User: The target is an antitoxin Xre/MbcA/ParS-like toxin-binding domain-containing protein from Alphaproteobacteria: MATLANPDPHAPRLLSGFVASLQEPRTPHISPRRVADVLGVQISRLAGIIGVHRNTMRNPASERLQDRLRDMVRVIAAAAELTGDTDRAVYWFMNEPVATLRRRTAAELVADGHADAVLAHLEELANGANG

The starting design is a 94-residue minibinder: SDDDDLSDDERAERRLAFLRILAEAGILIENQLQLYKEYVQMKKENGDNDDDAKSARRELKKLKRPVKKFRKKLRRLGISKKEYERVKAELLAE

Where does it sit?

Reply: Binder helix 1 lies across a largely nonpolar patch bordered by target Arg13, Arg70, Arg74 and Glu81, and reaches the target loop around Pro28. Helix 2 meets target Glu63, Arg70, Asp116 and Glu123. All structures and outcomes here are computed predictions, unconfirmed by experiment. Each design is compared with the template, the best design so far.

User: I'm thinking about Glu24Asp for the binder. Worth it?

Reply: Probably not; binding is predicted to fall sharply. Glu24, in helix 1, forms a salt bridge with target Arg13 and touches target Leu15, Ala77 and Glu81. The shorter aspartate loses Arg13 and Ala77 but stays beside Glu81, plausibly leaving the repulsion uncompensated.

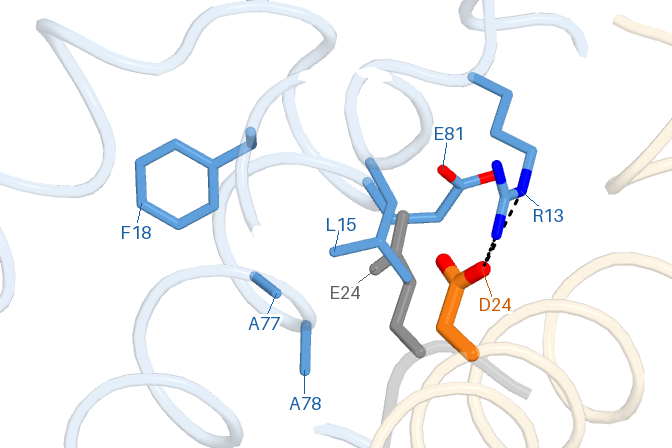
Glu24Asp near target Arg13, Ala77 and Glu81, with the old side chain gray, the new one orange and target residues blue. The close-ups each come from a single predicted structure, whose polar contacts are dashed; only those that persist from model to model count as bonds in the text.

User: How would Leu91Phe change the binder's engagement with the target?

Reply: It weakens predicted engagement. Leu91, in helix 3, grazes target Arg13 and Glu81, while phenylalanine only brushes target Ser16. Binder Glu24 loses its salt bridge, but these contacts offer no clear explanation.

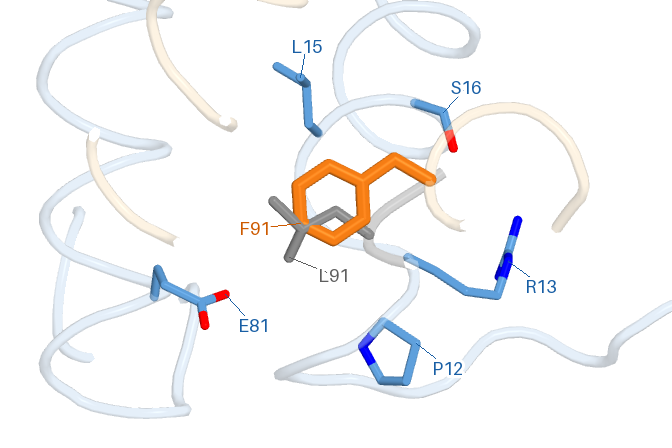
Leu91Phe near target Arg13, Ser16 and Glu81.

User: Would Arg20Gln with Lys62Asn make a stronger or a weaker candidate?

Reply: Weaker, the predictions suggest. In helix 1, Gln20 still touches target Glu81 but lacks arginine's salt bridge to it. In helix 2, Asn62 trades lysine's proximity to the like-charged target Arg70 for a hydrogen bond to target Glu63. The lost bridge may outweigh that relief, though neither substitution is isolated.

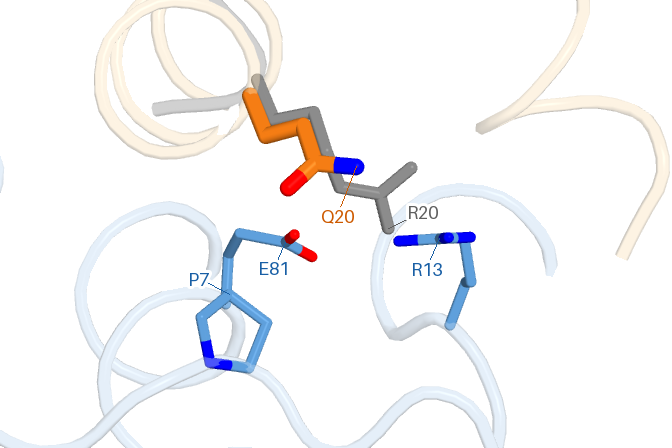
Arg20Gln near target Arg13 and Glu81.

User: Pick the word for binding with Gln32Val and Arg58Tyr: stronger or weaker?

Reply: Much weaker in the prediction, and the binder cannot be placed reliably. In the template, Gln32 hydrogen-bonds to target Arg70 and the backbone of target Pro28, while Arg58 pairs with target Glu63. Valine's side chain cannot form such hydrogen bonds and tyrosine lacks the charge, so either could contribute.

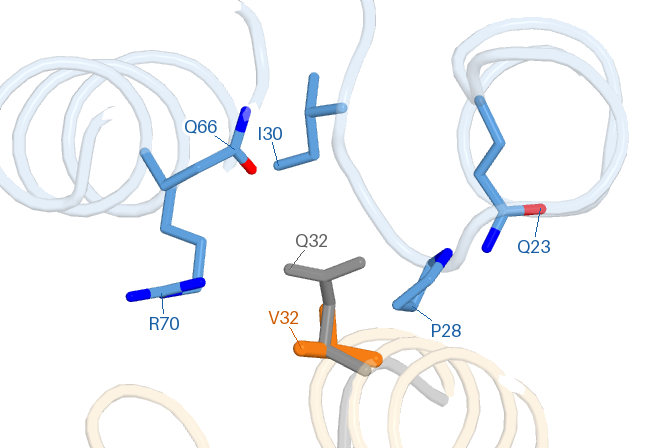
Gln32Val laid onto the template's pose, near target Pro28, Ile30 and Arg70.

User: Is the Arg58Gln variant a stronger binder?

Reply: No, it is predicted to bind about as well. This helix 2 position gives up its salt bridge to target Glu63 and keeps no steady contact, while binder Lys62 comes against that glutamate. The bridge appears dispensable.

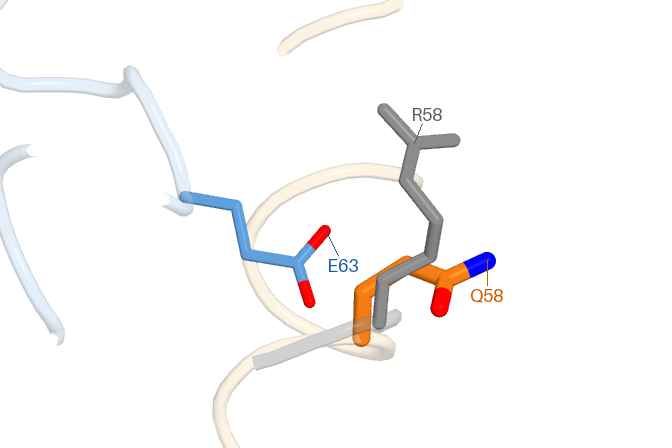
Arg58Gln beside target Glu63.

User: What's the effect of Ser55Trp on binding?

Reply: Negative, as modelled. Ser55, in helix 2, scarcely reaches target Ala61 and Glu63. Tryptophan rests against that alanine, but binder Arg58 loses its packing with the glutamate. The large ring may disturb this edge of the interface.

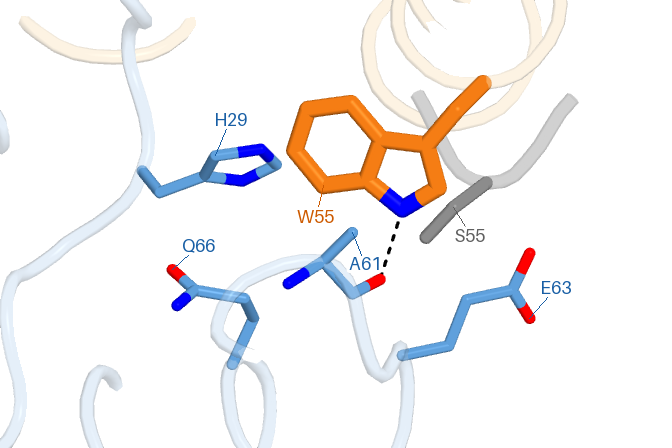
Ser55Trp near target Ala61 and Glu63.

User: Is Leu28Phe with Glu59Gln worth making?

Reply: Not for binding; no change is expected. At position 28 in helix 1, phenylalanine keeps leucine's contacts with target Ile30, Arg70, Val73 and Arg74, and exchanges target Phe18 for Val19. In helix 2, Gln59 turns a salt bridge with target Arg70 into a hydrogen bond and removes a negative charge beside target Glu63. Gains and losses may cancel.

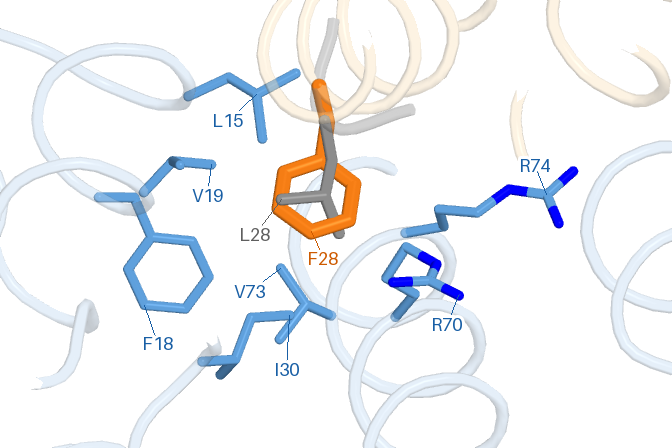
Leu28Phe among target Phe18, Val19, Ile30 and Val73.

User: How would Glu24Tyr change engagement?

Reply: It is predicted to weaken it. Tyrosine hydrogen-bonds to target Glu81 but loses glutamate's contacts with target Arg13 and Ala77. The backbone hydrogen bond from binder Ala25 to target Arg74 also goes. Removing the charge is apparently not enough when the replacement is this bulky.

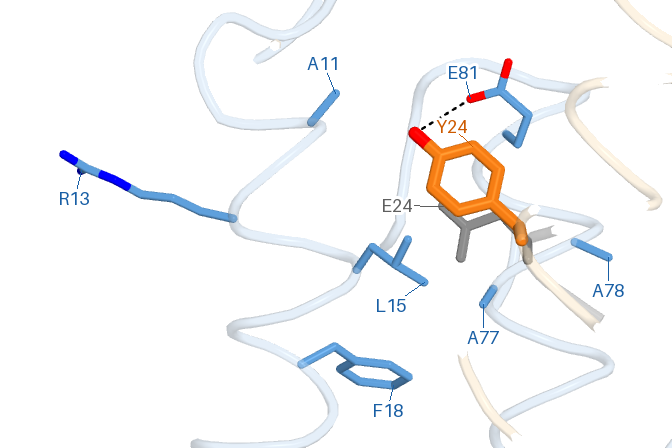
Glu24Tyr near target Leu15, Ala77 and Glu81.

User: Would Arg58Tyr with Glu59Asp be a stronger or a weaker candidate?

Reply: Far weaker, by prediction. Tyr58 touches target Glu63 without arginine's salt bridge. Asp59 no longer pairs with target Arg70, yet remains near target Glu63. Together they seem to remove attraction while preserving repulsion.

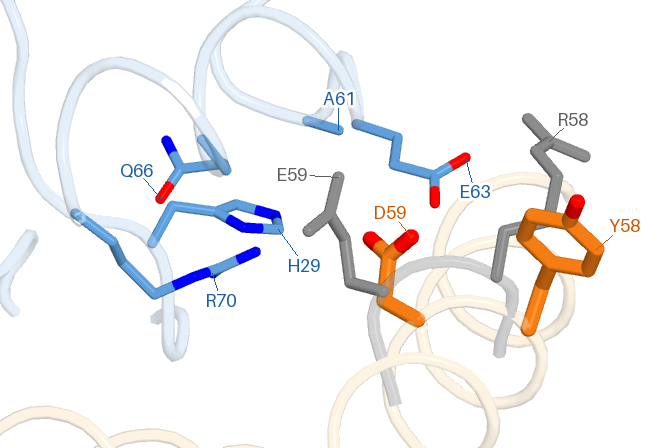
Arg58Tyr and Glu59Asp near target Glu63, Gln66 and Arg70.

User: Stronger or weaker for Ile29Tyr with Leu63Tyr?

Reply: Much weaker, as computed, with no dependable binding arrangement. In the template, Ile29 in helix 1 leans on target Arg74, and Leu63 in helix 2 on target Arg70. The rings may be too large for these spaces, but their separate effects are unknown.

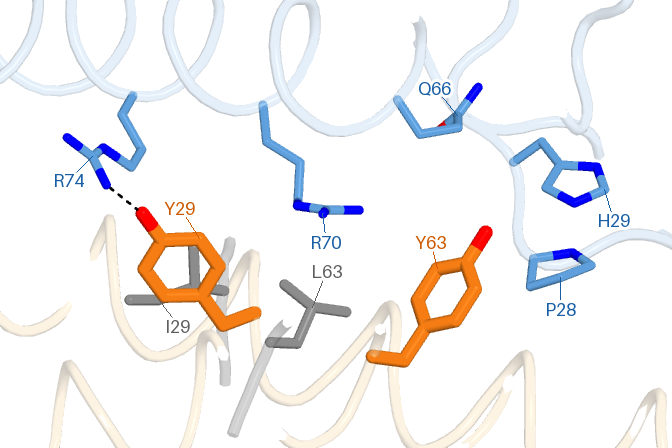
Ile29Tyr and Leu63Tyr near target Arg70 and Arg74.

User: Does Leu28Met with Arg58Ser give a stronger binder?

Reply: No, it is predicted to be far weaker, and its placement is uncertain. Flexible methionine replaces the leucine nestled by target Val73, and serine cannot form arginine's salt bridge with target Glu63. The tolerance of Arg58Gln casts suspicion on methionine, but serine could also destabilize helix 2.

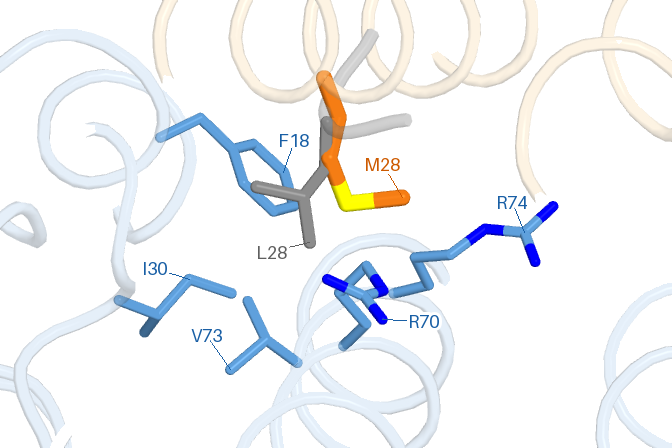
Leu28Met laid onto the template's pose, near target Phe18, Ile30 and Val73.

User: What does Glu94Gln do to binding?

Reply: Neutral, the predictions say. The binder's terminal residue loses its salt bridge with target Arg13 and now only skims it. Binder Glu24 loses its bridge to that arginine too, suggesting that pairing with it matters little.

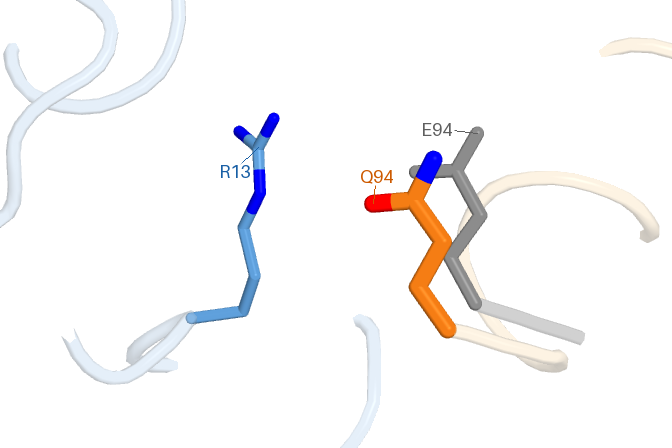
Glu94Gln beside target Arg13.

User: I'm considering Leu28Phe alone. Worth it?

Reply: Probably not; binding is predicted to fall. The ring again exchanges target Phe18 for Val19, and binder Ala25 loses its backbone hydrogen bond to target Arg74. Phenylalanine may crowd the site, a cost that Glu59Gln apparently offsets in the paired design.

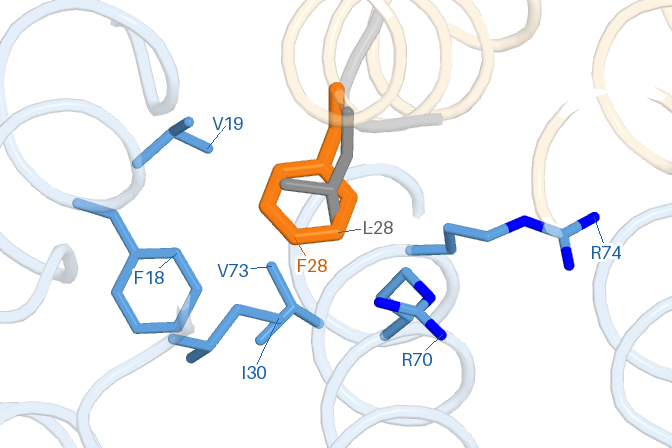
Leu28Phe near target Val19, Val73 and Arg74.

User: How would Glu59Val affect engagement?

Reply: It leaves predicted engagement about unchanged. Valine still touches target Glu63, shedding both the repulsion there and the salt bridge to target Arg70. Those effects may roughly balance.

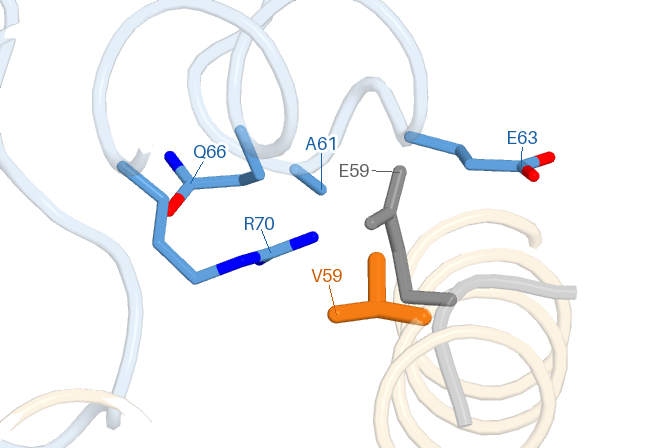
Glu59Val near target Glu63 and Arg70.

User: Would Ile21Ser be a stronger or a weaker candidate?

Reply: Far weaker, it seems, and the prediction settles on no trustworthy pose. Ile21, in helix 1, fits among target Ala78, Glu81, Leu82 and Ala126. Small, polar serine probably removes a hydrophobic anchor.

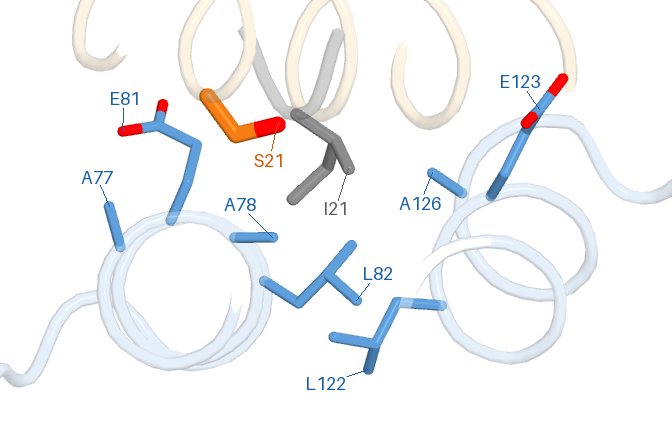
Ile21Ser among target Ala78, Glu81, Leu82 and Ala126.

User: Which word fits Glu24Ala: stronger or weaker?

Reply: Stronger, as predicted, and this design becomes the template. Alanine keeps only the contact with target Ala77, giving up the bridge to target Arg13 and the repulsion with target Glu81. Binder Ile27 and Leu92 now reach target Leu15. Since aspartate and tyrosine both fare worse, this spot seems to suit a small, uncharged side chain.

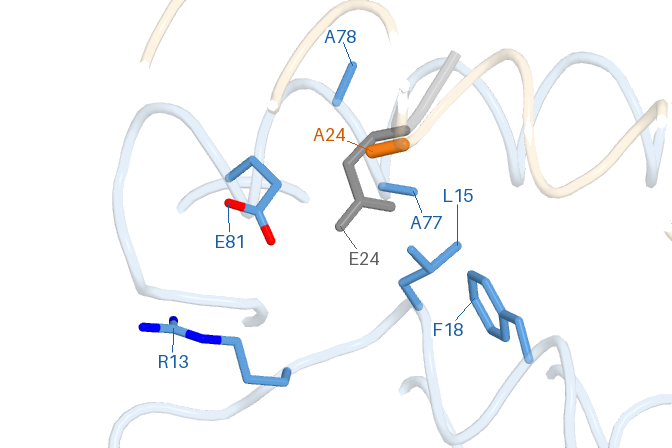
Glu24Ala near target Leu15, Ala77 and Glu81.

User: What's the effect of adding Ala25Asp and Leu28Val?

Reply: Positive, as modelled, so both join Ala24 in the template. In helix 1, Asp25 keeps alanine's contact with target Leu119 and adds a salt bridge to target Arg74. Val28 retains target Val73 and Arg74 but lets go of target Leu15 and Phe18. Binder Gln32 also gains a hydrogen bond to target Gln23. The charge pair and smaller side chain may seat the helix better, though neither substitution can take the credit alone.

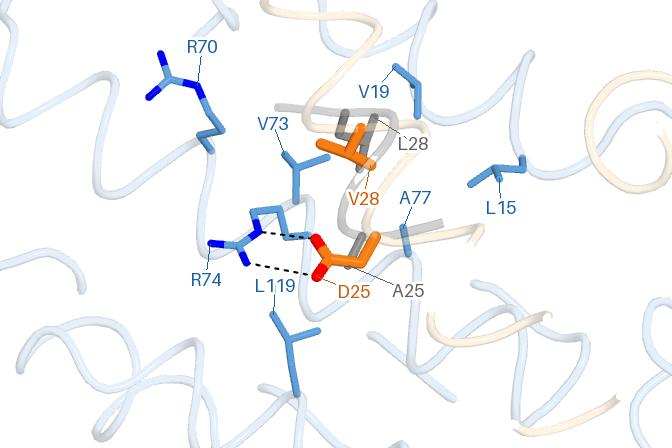
Ala25Asp and Leu28Val near target Val73, Arg74 and Leu119.

User: Is Arg20Leu with Lys73Met worth adding?

Reply: Probably not; a drop in binding is expected. Leu20 touches target Glu81 without arginine's salt bridge. In helix 2, Met73 loses lysine's bridge to target Glu123 and finds no lasting partner. At least one of these charge pairs probably helps.

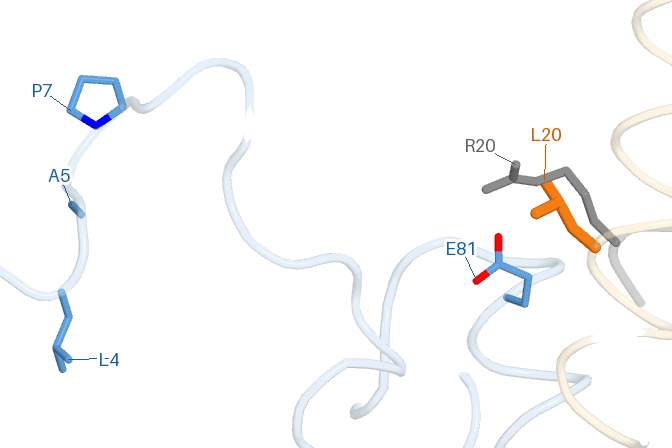
Arg20Leu near target Pro7 and Glu81.

User: Which design comes out best overall?

Reply: The one carrying Glu24Ala, Ala25Asp and Leu28Val. It has a confidently modelled interface and is predicted to bind far better than the start: SDDDDLSDDERAERRLAFLRILAADGIVIENQLQLYKEYVQMKKENGDNDDDAKSARRELKKLKRPVKKFRKKLRRLGISKKEYERVKAELLAE

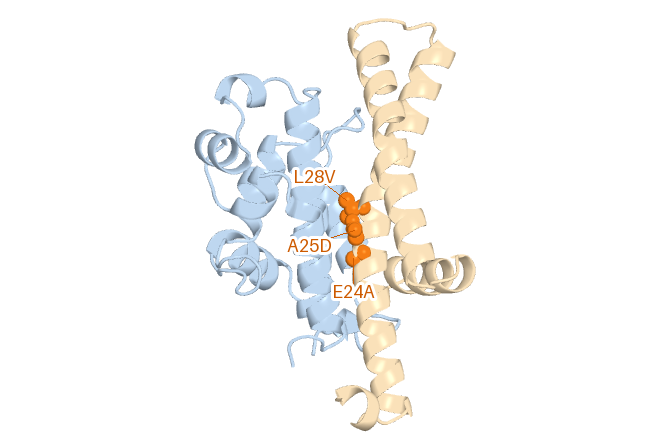
The whole final complex, with the target pale blue, the binder pale orange and the side chains from Glu24Ala, Ala25Asp and Leu28Val as orange spheres.

User: What does this target want from a binder?

Reply: The predictions favor an interface carried by helix 1. That means hydrophobic Ile21 against target Ala78 and Leu82, a small neutral residue at 24, and Asp25 together with compact Val28 by target Arg74. They also favor keeping Gln32 for hydrogen bonding, aliphatic Ile29 and Leu63, and positive Arg20 and Lys73 opposite target Glu81 and Glu123, although that evidence comes from paired substitutions. Binder Leu35, Tyr36 and Tyr39 cover the target's Pro28 loop but are not varied.

Binder positions 58, 59 and 94 can each lose their charge at little predicted cost. The predictions disfavor serine at 21, an acid at 24 beside target Glu81, and aromatic rings at 24, 28, 55 or 91.